# Mutating an antibody Fv against the quinol monooxygenase YgiN

The target was the quinol monooxygenase YgiN from Bacteroidota, possibly a single domain of it.

Target sequence: MKAVKVTYTVAREFAEKNNQNIQAFLEEVKAIGDHGMRYHVFLAEDGKTFTHLSIYNNDASQKRFLALKTFLTFQQQRDENLESEPRIEALNLLHTSHAVFN

Starting Fv, with each chain numbered sequentially: VH: QVQLVQSGAEVKKPGSSVKVSCKASGGTLTDYLIGWVRQAPGQGLEWVGSVILVLDLTNYARKFQGRVTITADKSSNIAYMELTSLRFEDTAVYYCARGPNPYFPRRRGRRRDPSFVWGQGTTVTVSS VL: QSALTQPPSASGSPGQSVTISCTGTYNNFRDFDYFSWYQQHAGKVPKLMIFEVSKRPSGVPDRFSGSKSGNTASLTVSGLQAEDEADYYCSSFDFSLLLSVFGGGTKLTVL

In silico complex, binder last:
Amino acid sequence: MKAVKVTYTVAREFAEKNNQNIQAFLEEVKAIGDHGMRYHVFLAEDGKTFTHLSIYNNDASQKRFLALKTFLTFQQQRDENLESEPRIEALNLLHTSHAVFN
Amino acid sequence: QVQLVQSGAEVKKPGSSVKVSCKASGGTLTDYLIGWVRQAPGQGLEWVGSVILVLDLTNYARKFQGRVTITADKSSNIAYMELTSLRFEDTAVYYCARGPNPYFPRRRGRRRDPSFVWGQGTTVTVSS
Amino acid sequence: QSALTQPPSASGSPGQSVTISCTGTYNNFRDFDYFSWYQQHAGKVPKLMIFEVSKRPSGVPDRFSGSKSGNTASLTVSGLQAEDEADYYCSSFDFSLLLSVFGGGTKLTVL
Repeated sequence: MKAVKVTYTVAREFAEKNNQNIQAFLEEVKAIGDHGMRYHVFLAEDGKTFTHLSIYNNDASQKRFLALKTFLTFQQQRDENLESEPRIEALNLLHTSHAVFN
Repeated sequence: QVQLVQSGAEVKKPGSSVKVSCKASGGTLTDYLIGWVRQAPGQGLEWVGSVILVLDLTNYARKFQGRVTITADKSSNIAYMELTSLRFEDTAVYYCARGPNPYFPRRRGRRRDPSFVWGQGTTVTVSS
Repeated sequence: QSALTQPPSASGSPGQSVTISCTGTYNNFRDFDYFSWYQQHAGKVPKLMIFEVSKRPSGVPDRFSGSKSGNTASLTVSGLQAEDEADYYCSSFDFSLLLSVFGGGTKLTVL
């Protein structure tokens, strides 16, 4: 089981488009019905700092997500509108209140 | 600025293993793609595999799966490629390279100038 | 065989332009432009000439240019000079394999 946290800030005028692009790739995830991923996106009070928290049951699930065309489109457009480099952290899941996967 | 220095030439017998090191100075490995490329005498460039440490993500070309292991040590800033069950056709120069993370490419200022820096190469000769 | 196809050779006279093609078979070139061109002189390490389709690293002359149309990338060398004689490799990051791939290389001869 693998977890990744990514935090980044986009230009204010791009924040809404960034949100729309996130919605698009999450719709693709939902459409394939993959139970190997849990993906959460948070917006800070400044309206332009996003945190993505993802959990994958294995390497194959992570690789499948990273290959999604809608995710790659999101990355390209976000990368053209960053105010600073994203901070990426690999995390170990220690505890949960509920099972992450069935 | 960043420099990749590889371990010295190796002469190995068929069936043995080789482990090549690649030390970075003037920069780090963690946030980059670290790749291994080989070139047999008179042949083209061939990708062996890669690691993206910050994503804990390692990939091997299909031809090498089962025989290659790519690792890196963040604290020493050294990447390694180990190739086992050596054959005569594994005779080649092996390069390490540091390039942009394709998912989180770094930016500086208004222009980007990618750093796909190559090590000097390590000659591996498989001979009986 | 590489998933990226290049002609094995190309040639031109000094001062002319030469274009080297690199064609993917299926999904090798994505909507994202993560492919590159490398120059390699005999006995030397490869040198990055073009990245992200058409961008040049610092120190690479502007007579080297890159483009893409569909699944085909192109490297154009204008104002051809004797020192441009080398092997040229295209490379792309394959987002379905999560791995870079190289073309077979093109030997450029200056006549």

Nothing was measured in the lab: every structure was predicted, and every effect was called from the computed interface.

## CDR-L1, CDR-H2 and the base of CDR-H3

The first mutation was Y34F in the light chain (LC; the heavy chain is HC, and residues with neither label are the target's). LC Y34, in CDR-L1, had no stable contact with the target. When the mutation was introduced into the starting design, predicted binding was essentially unchanged. The phenylalanine made no lasting contact either, so the hydroxyl had apparently contributed little. The starting design remained the incumbent, the best so far.

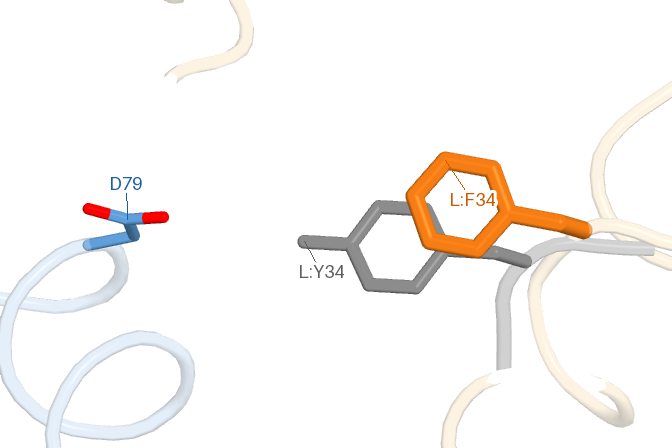
LC Y34F near target D79, with the old side chain in gray, the new one in orange and the target in blue. The close-ups each come from a single predicted structure, whose polar contacts are dashed; only those that persist from model to model count as bonds in the text.

HC V54I added a carbon to a CDR-H2 valine that rested against I88, on a strand of the target. Predicted binding after this mutation was about the same, and it was not kept. The isoleucine still lay against I88. Elsewhere, HC L57 picked up D59 while HC Y103 let go of L72. Either branched side chain seemed able to cover I88, with nothing gained from the extra bulk.

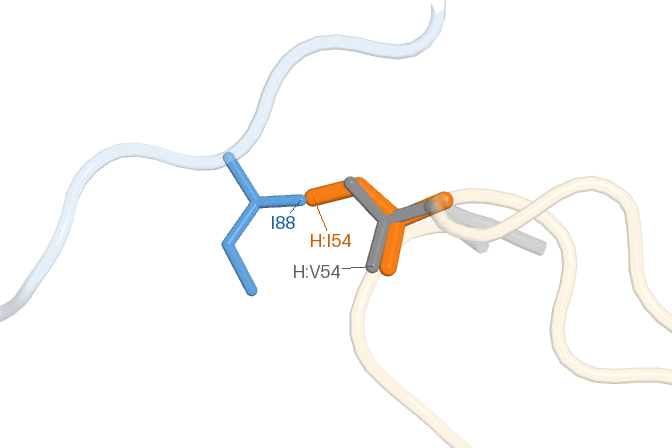
HC V54I beside target I88.

The next mutant combined HC G99A, at the base of CDR-H3, with LC F29I and LC Y34F in CDR-L1. None of the three original residues touched the target consistently. This variant was predicted to bind better, and it became the incumbent with all three mutations.

LC I29 now lay against L72 and Q76 on a target helix, while HC A99 and LC F34 stayed out of the interface. HC D56 settled against K2, and HC Y103 lost L72. A compact aliphatic side chain may have fitted the helix better than the ring, but the alanine could also have helped by stiffening CDR-H3. Only LC Y34F had been tried alone, without effect, so the gain could not be assigned to any one mutation.

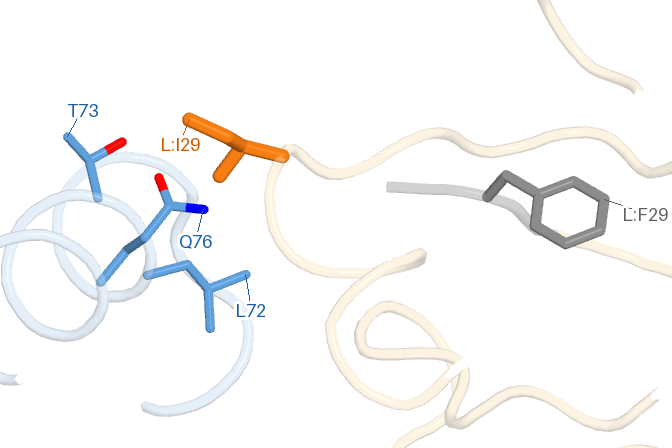
LC F29I with target L72, T73 and Q76, the old binder laid onto the new pose.

## CDR-H3 and the target's helical face

HC F104L replaced a CDR-H3 ring that sat against V6, P86 and I88, a hydrophobic patch of the target. With this mutation in the incumbent, modelled binding improved, and the leucine was carried forward. It kept P86 and I88 but no longer reached V6. HC L55 now also met I88, and HC R106 lost its salt bridge to E85. My reading was that the smaller side chain let CDR-H2 and CDR-H3 share the surface around I88 more comfortably. Neither the V6 contact nor the salt bridge appeared essential.

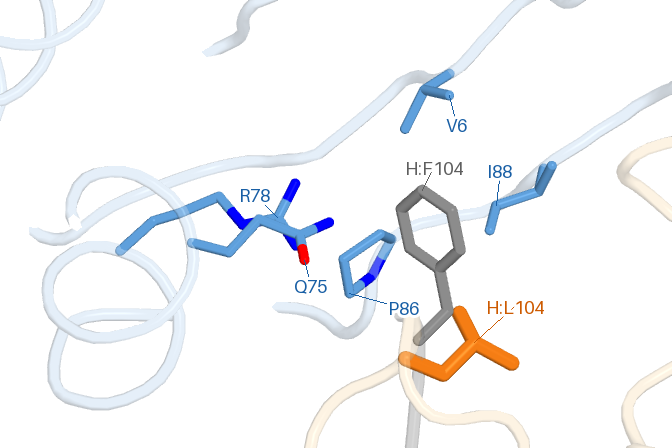
HC F104L among target V6, Q75, R78, P86 and I88.

LC N28F put an aromatic ring in place of a CDR-L1 asparagine that leaned on L72. Predicted binding after the change was reduced, and the incumbent stood. The phenylalanine found no stable contact, and LC R30 lost its hydrogen bond to Q75. A neighbouring leucine might seem to invite a hydrophobic partner, but the ring was probably too large for this spot, or disturbed the loop shape that positioned LC R30.

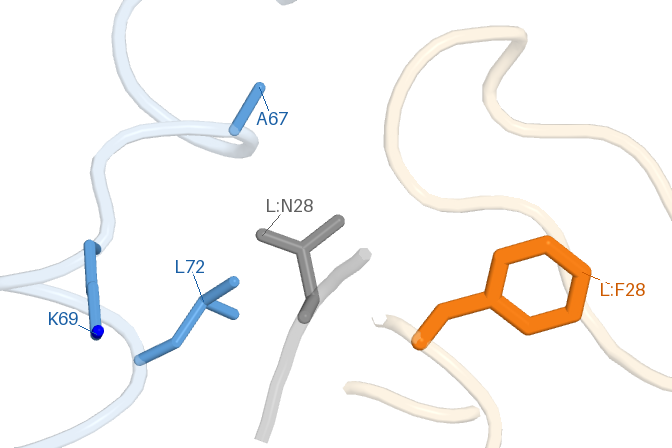
LC N28F with target A67, K69 and L72.

HC Y103D changed a CDR-H3 tyrosine that lay against L66 and F71 and hydrogen-bonded to the L66 backbone. This mutant was predicted to bind far worse and was dropped. The aspartate hydrogen-bonded to Q75 and, through its backbone, to R78, but made none of the tyrosine's contacts. CDR-H2 rearranged too: HC L55 traded Q62 and I88 for K2 and V4, HC D56 no longer leaned on K2, and HC L57 picked up D59. A short, charged side chain presumably could neither cover the hydrophobic pair nor reach the L66 backbone, and the new polar contacts were poor compensation.

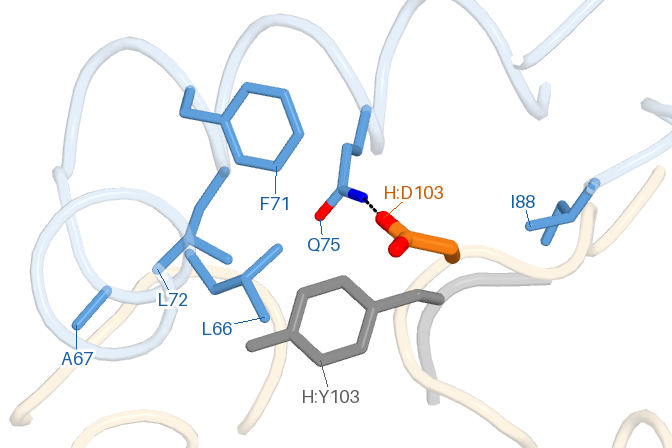
HC Y103D with target L66, A67, F71, L72, Q75 and I88.

Two positions along, HC P105I replaced a proline nestled against D79, L82 and P86, where the target's helix runs into a loop. When it was introduced, computed binding was greatly weakened, so the proline stayed. The isoleucine retained only D79. HC Y103 lost its hydrogen bond to the L66 backbone, and HC L55 left I88 and bonded to K2 through its backbone. Hydrophobicity alone was evidently not enough. The proline ring probably both fitted this surface and held CDR-H3 in the shape its neighbours needed.

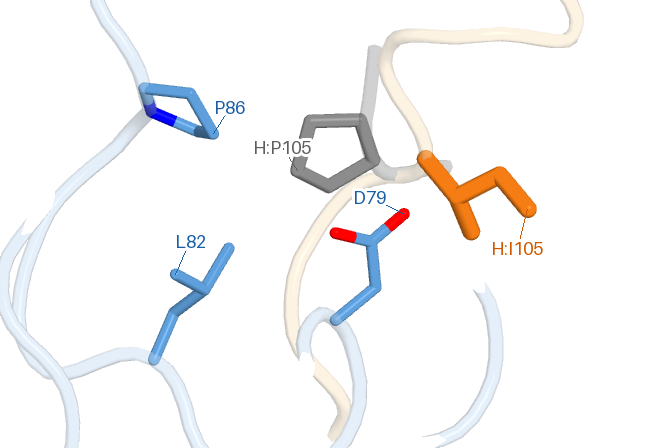
HC P105I against target D79, L82 and P86.

HC R107S shortened an arginine farther along CDR-H3. It had hydrogen-bonded to D79 and E85 in the starting design, but had no persistent contact in the incumbent. Predicted binding after the mutation was improved, and this mutant took over as the incumbent. The serine did not engage the target either, and nothing changed elsewhere, so the contacts did not explain the gain. Removing an unpaired charge from an arginine-rich loop may have helped, but that was only a guess.

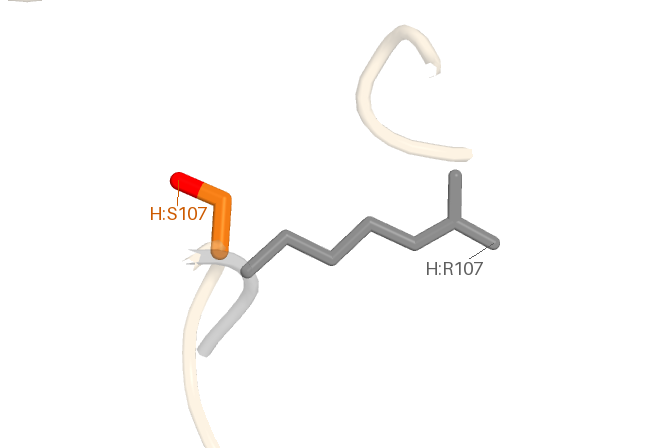
HC R107S, with no target residue close enough to be drawn.

## CDR-H1

HC T28S removed a methyl group from a CDR-H1 threonine that had no regular contact with the target. The mutant was predicted to bind about the same and was not kept. The serine also stayed clear, as one would expect of a conservative change outside the interface.

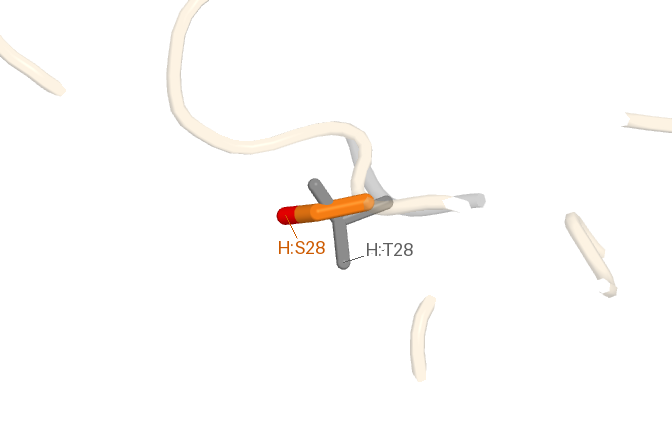
HC T28S, with no target residue near enough to be shown.

HC D31N neutralised an aspartate in the same loop, likewise without a stable partner on the target. With it in the incumbent, modelled binding was essentially unchanged, and the aspartate was retained. The asparagine only grazed I88, while LC I29 lost T73 and LC R30 no longer lay against Q76. The charge here seemed to matter little, and those light-chain contacts could apparently shift at little cost.

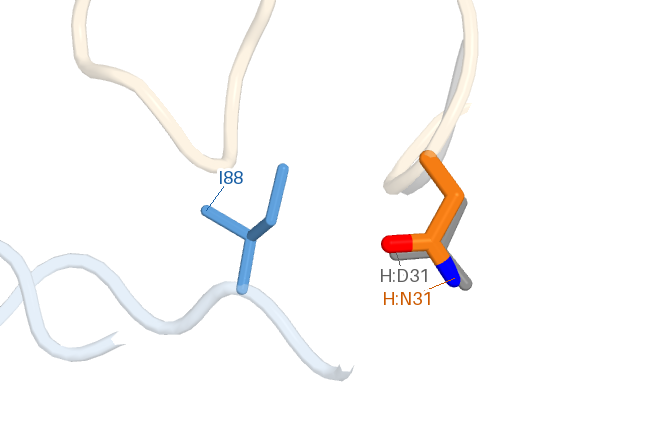
HC D31N near target I88.

## CDR-H3 and CDR-H2 across the helices and strands

HC P105G removed the proline ring, which in this incumbent touched D79, L82, E85 and P86. Predicted binding after the mutation was sharply reduced, and it was discarded. The glycine merely brushed D79, and HC Y103 again lost its hydrogen bond to the L66 backbone. A bulky replacement and a minimal one had now done similar damage, which suggested that the position depended on proline's particular shape and backbone restraint.

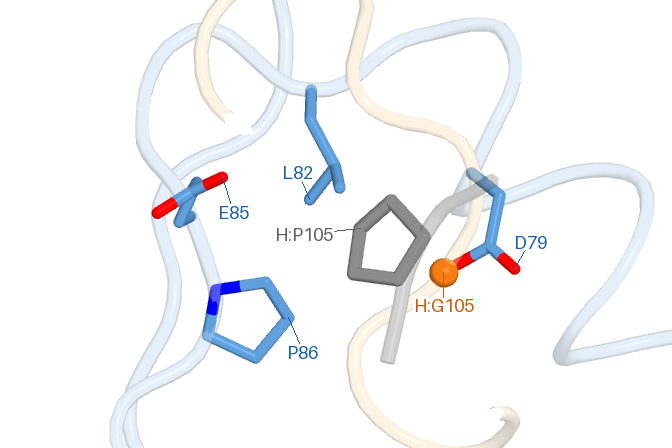
HC P105G with target D79, L82, E85 and P86.

HC L57W enlarged a CDR-H2 leucine that lay on the helix carrying K63 and L66. This variant was predicted to bind far worse, leaving the incumbent in place. The complex could not be modelled with confidence, so no new contacts could be read from it. Most likely the indole was too large for a site where leucine had fitted against L66 and the aliphatic stem of K63.

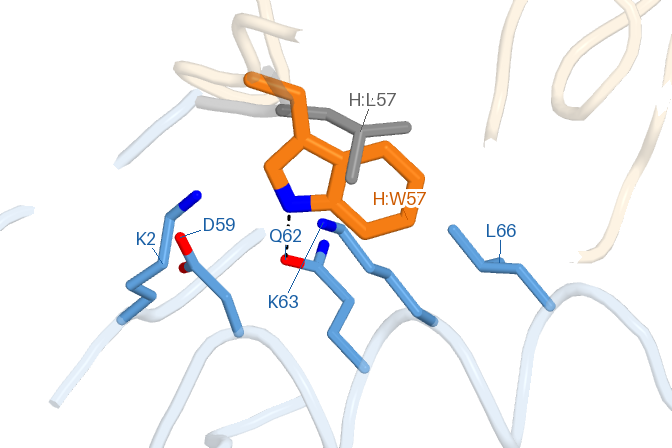
HC L57W with target K2, D59, Q62, K63 and L66.

The next mutant carried three CDR-H2 mutations: HC V54I, D56N and N59E. HC V54 had rested on I88 and shared a backbone hydrogen bond with A90. HC D56 had leaned on K2 and bonded to it through its own backbone, and HC N59 had both touched and hydrogen-bonded to K63. When the three were introduced together, computed binding was greatly weakened, and none was kept.

HC I54 held I88 but lost the A90 bond, HC N56 kept only the backbone bond to K2, and HC E59 formed a salt bridge with K63. HC L55 lost Q62 and I88, and HC L57 lost L66, although LC F32 gained L72 and Q76. The loop seemed to have slipped from its seat, and the new salt bridge did not make up for it. HC V54I had been neutral alone, but in an earlier background, so no single mutation could be blamed.

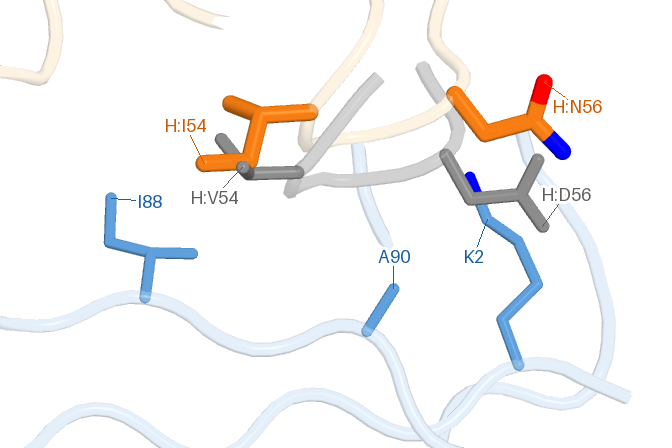
HC V54I and HC D56N with target K2, I88 and A90.

HC L55Y replaced a CDR-H2 leucine that touched I88 and hydrogen-bonded to Q62 through its backbone. Predicted binding after this change was reduced, and the leucine stayed. The tyrosine spread across V4, L66 and I88, and its backbone bonded to K2 instead. Its neighbours gave way: HC D56 lost its hold on K2 entirely, and HC L57 exchanged L66 for D59. The larger ring probably won its own contacts by displacing the rest of the loop.

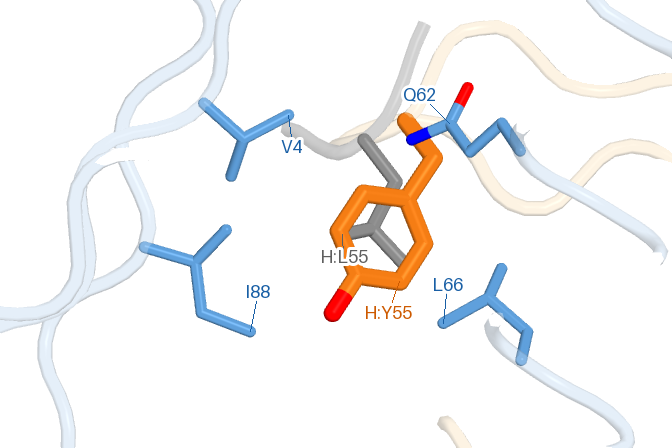
HC L55Y among target V4, Q62, L66 and I88.

HC D56P, Y103T and R108K came together, the first in CDR-H2 and the others in CDR-H3. HC D56 had its side-on contact and backbone bond with K2, HC Y103 lay on L66 and F71 and bonded to the L66 backbone, and HC R108 only skimmed D79. This mutant was predicted to bind far worse and did not displace the incumbent.

HC P56 kept just the backbone bond to K2, while HC T103 and HC K108 made only glancing contact with Q75 and E80, respectively. HC L55 lost Q62 and I88, and HC L57 moved from L66 to D59 and Q62. Loss of the tyrosine was a plausible cause, given the HC Y103D result, but the other two mutations were never tested separately.

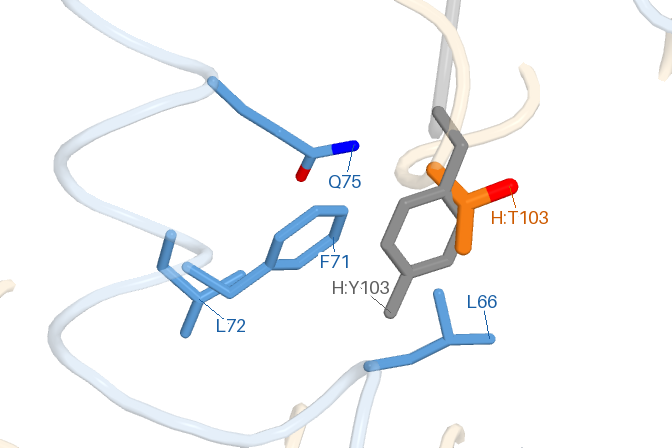
HC Y103T with target L66, F71, L72 and Q75.

## The interface as a whole

The best design carried HC G99A, F104L and R107S with LC F29I and Y34F. It was predicted to bind far better than the starting Fv, and its interface was modelled with confidence.

Its sequence: VH: QVQLVQSGAEVKKPGSSVKVSCKASGGTLTDYLIGWVRQAPGQGLEWVGSVILVLDLTNYARKFQGRVTITADKSSNIAYMELTSLRFEDTAVYYCARAPNPYLPRSRGRRRDPSFVWGQGTTVTVSS VL: QSALTQPPSASGSPGQSVTISCTGTYNNIRDFDFFSWYQQHAGKVPKLMIFEVSKRPSGVPDRFSGSKSGNTASLTVSGLQAEDEADYYCSSFDFSLLLSVFGGGTKLTVL

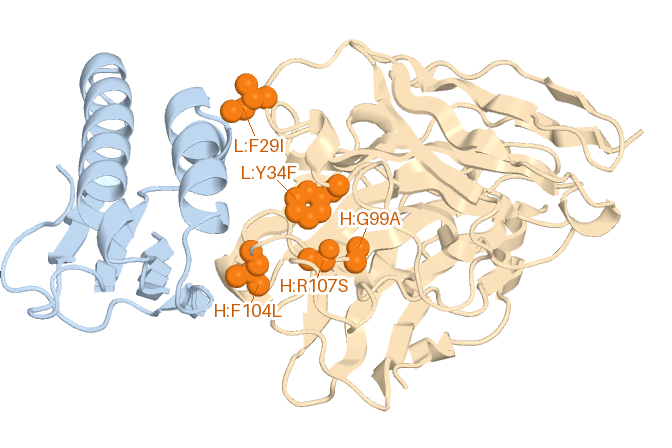
The whole final complex, with the target in pale blue, the binder in pale orange and the side chains that differ from the start as orange spheres.

The predictions favored a binder that covered the target's hydrophobic surfaces with closely fitting side chains. In CDR-H3, that meant tyrosine at HC 103 for L66 and F71, leucine over phenylalanine at HC 104 for P86 and I88, and proline at HC 105 for the stretch from D79 to P86. Serine was preferred to an unpaired arginine at HC 107.

In CDR-H2, they favored moderate aliphatic side chains: HC V54 and L55 on I88, and HC L57 on K63 and L66. These sat within a network of backbone hydrogen bonds to K2, Q62, K63 and A90, supported by HC D56 at K2 and HC N59 at K63. The light chain completed the surface, with LC N28, R30 and F95 around L72, LC I29 on T73, LC R30 bonded to Q75, and LC L98 on K63 and L66.

They disfavored large aromatics at HC 55, HC 57 and LC 28, a short polar residue at HC 103, and both replacements tried for HC P105. A new hydrogen bond, salt bridge or broader contact did not improve predicted binding when the neighbouring residues lost their places.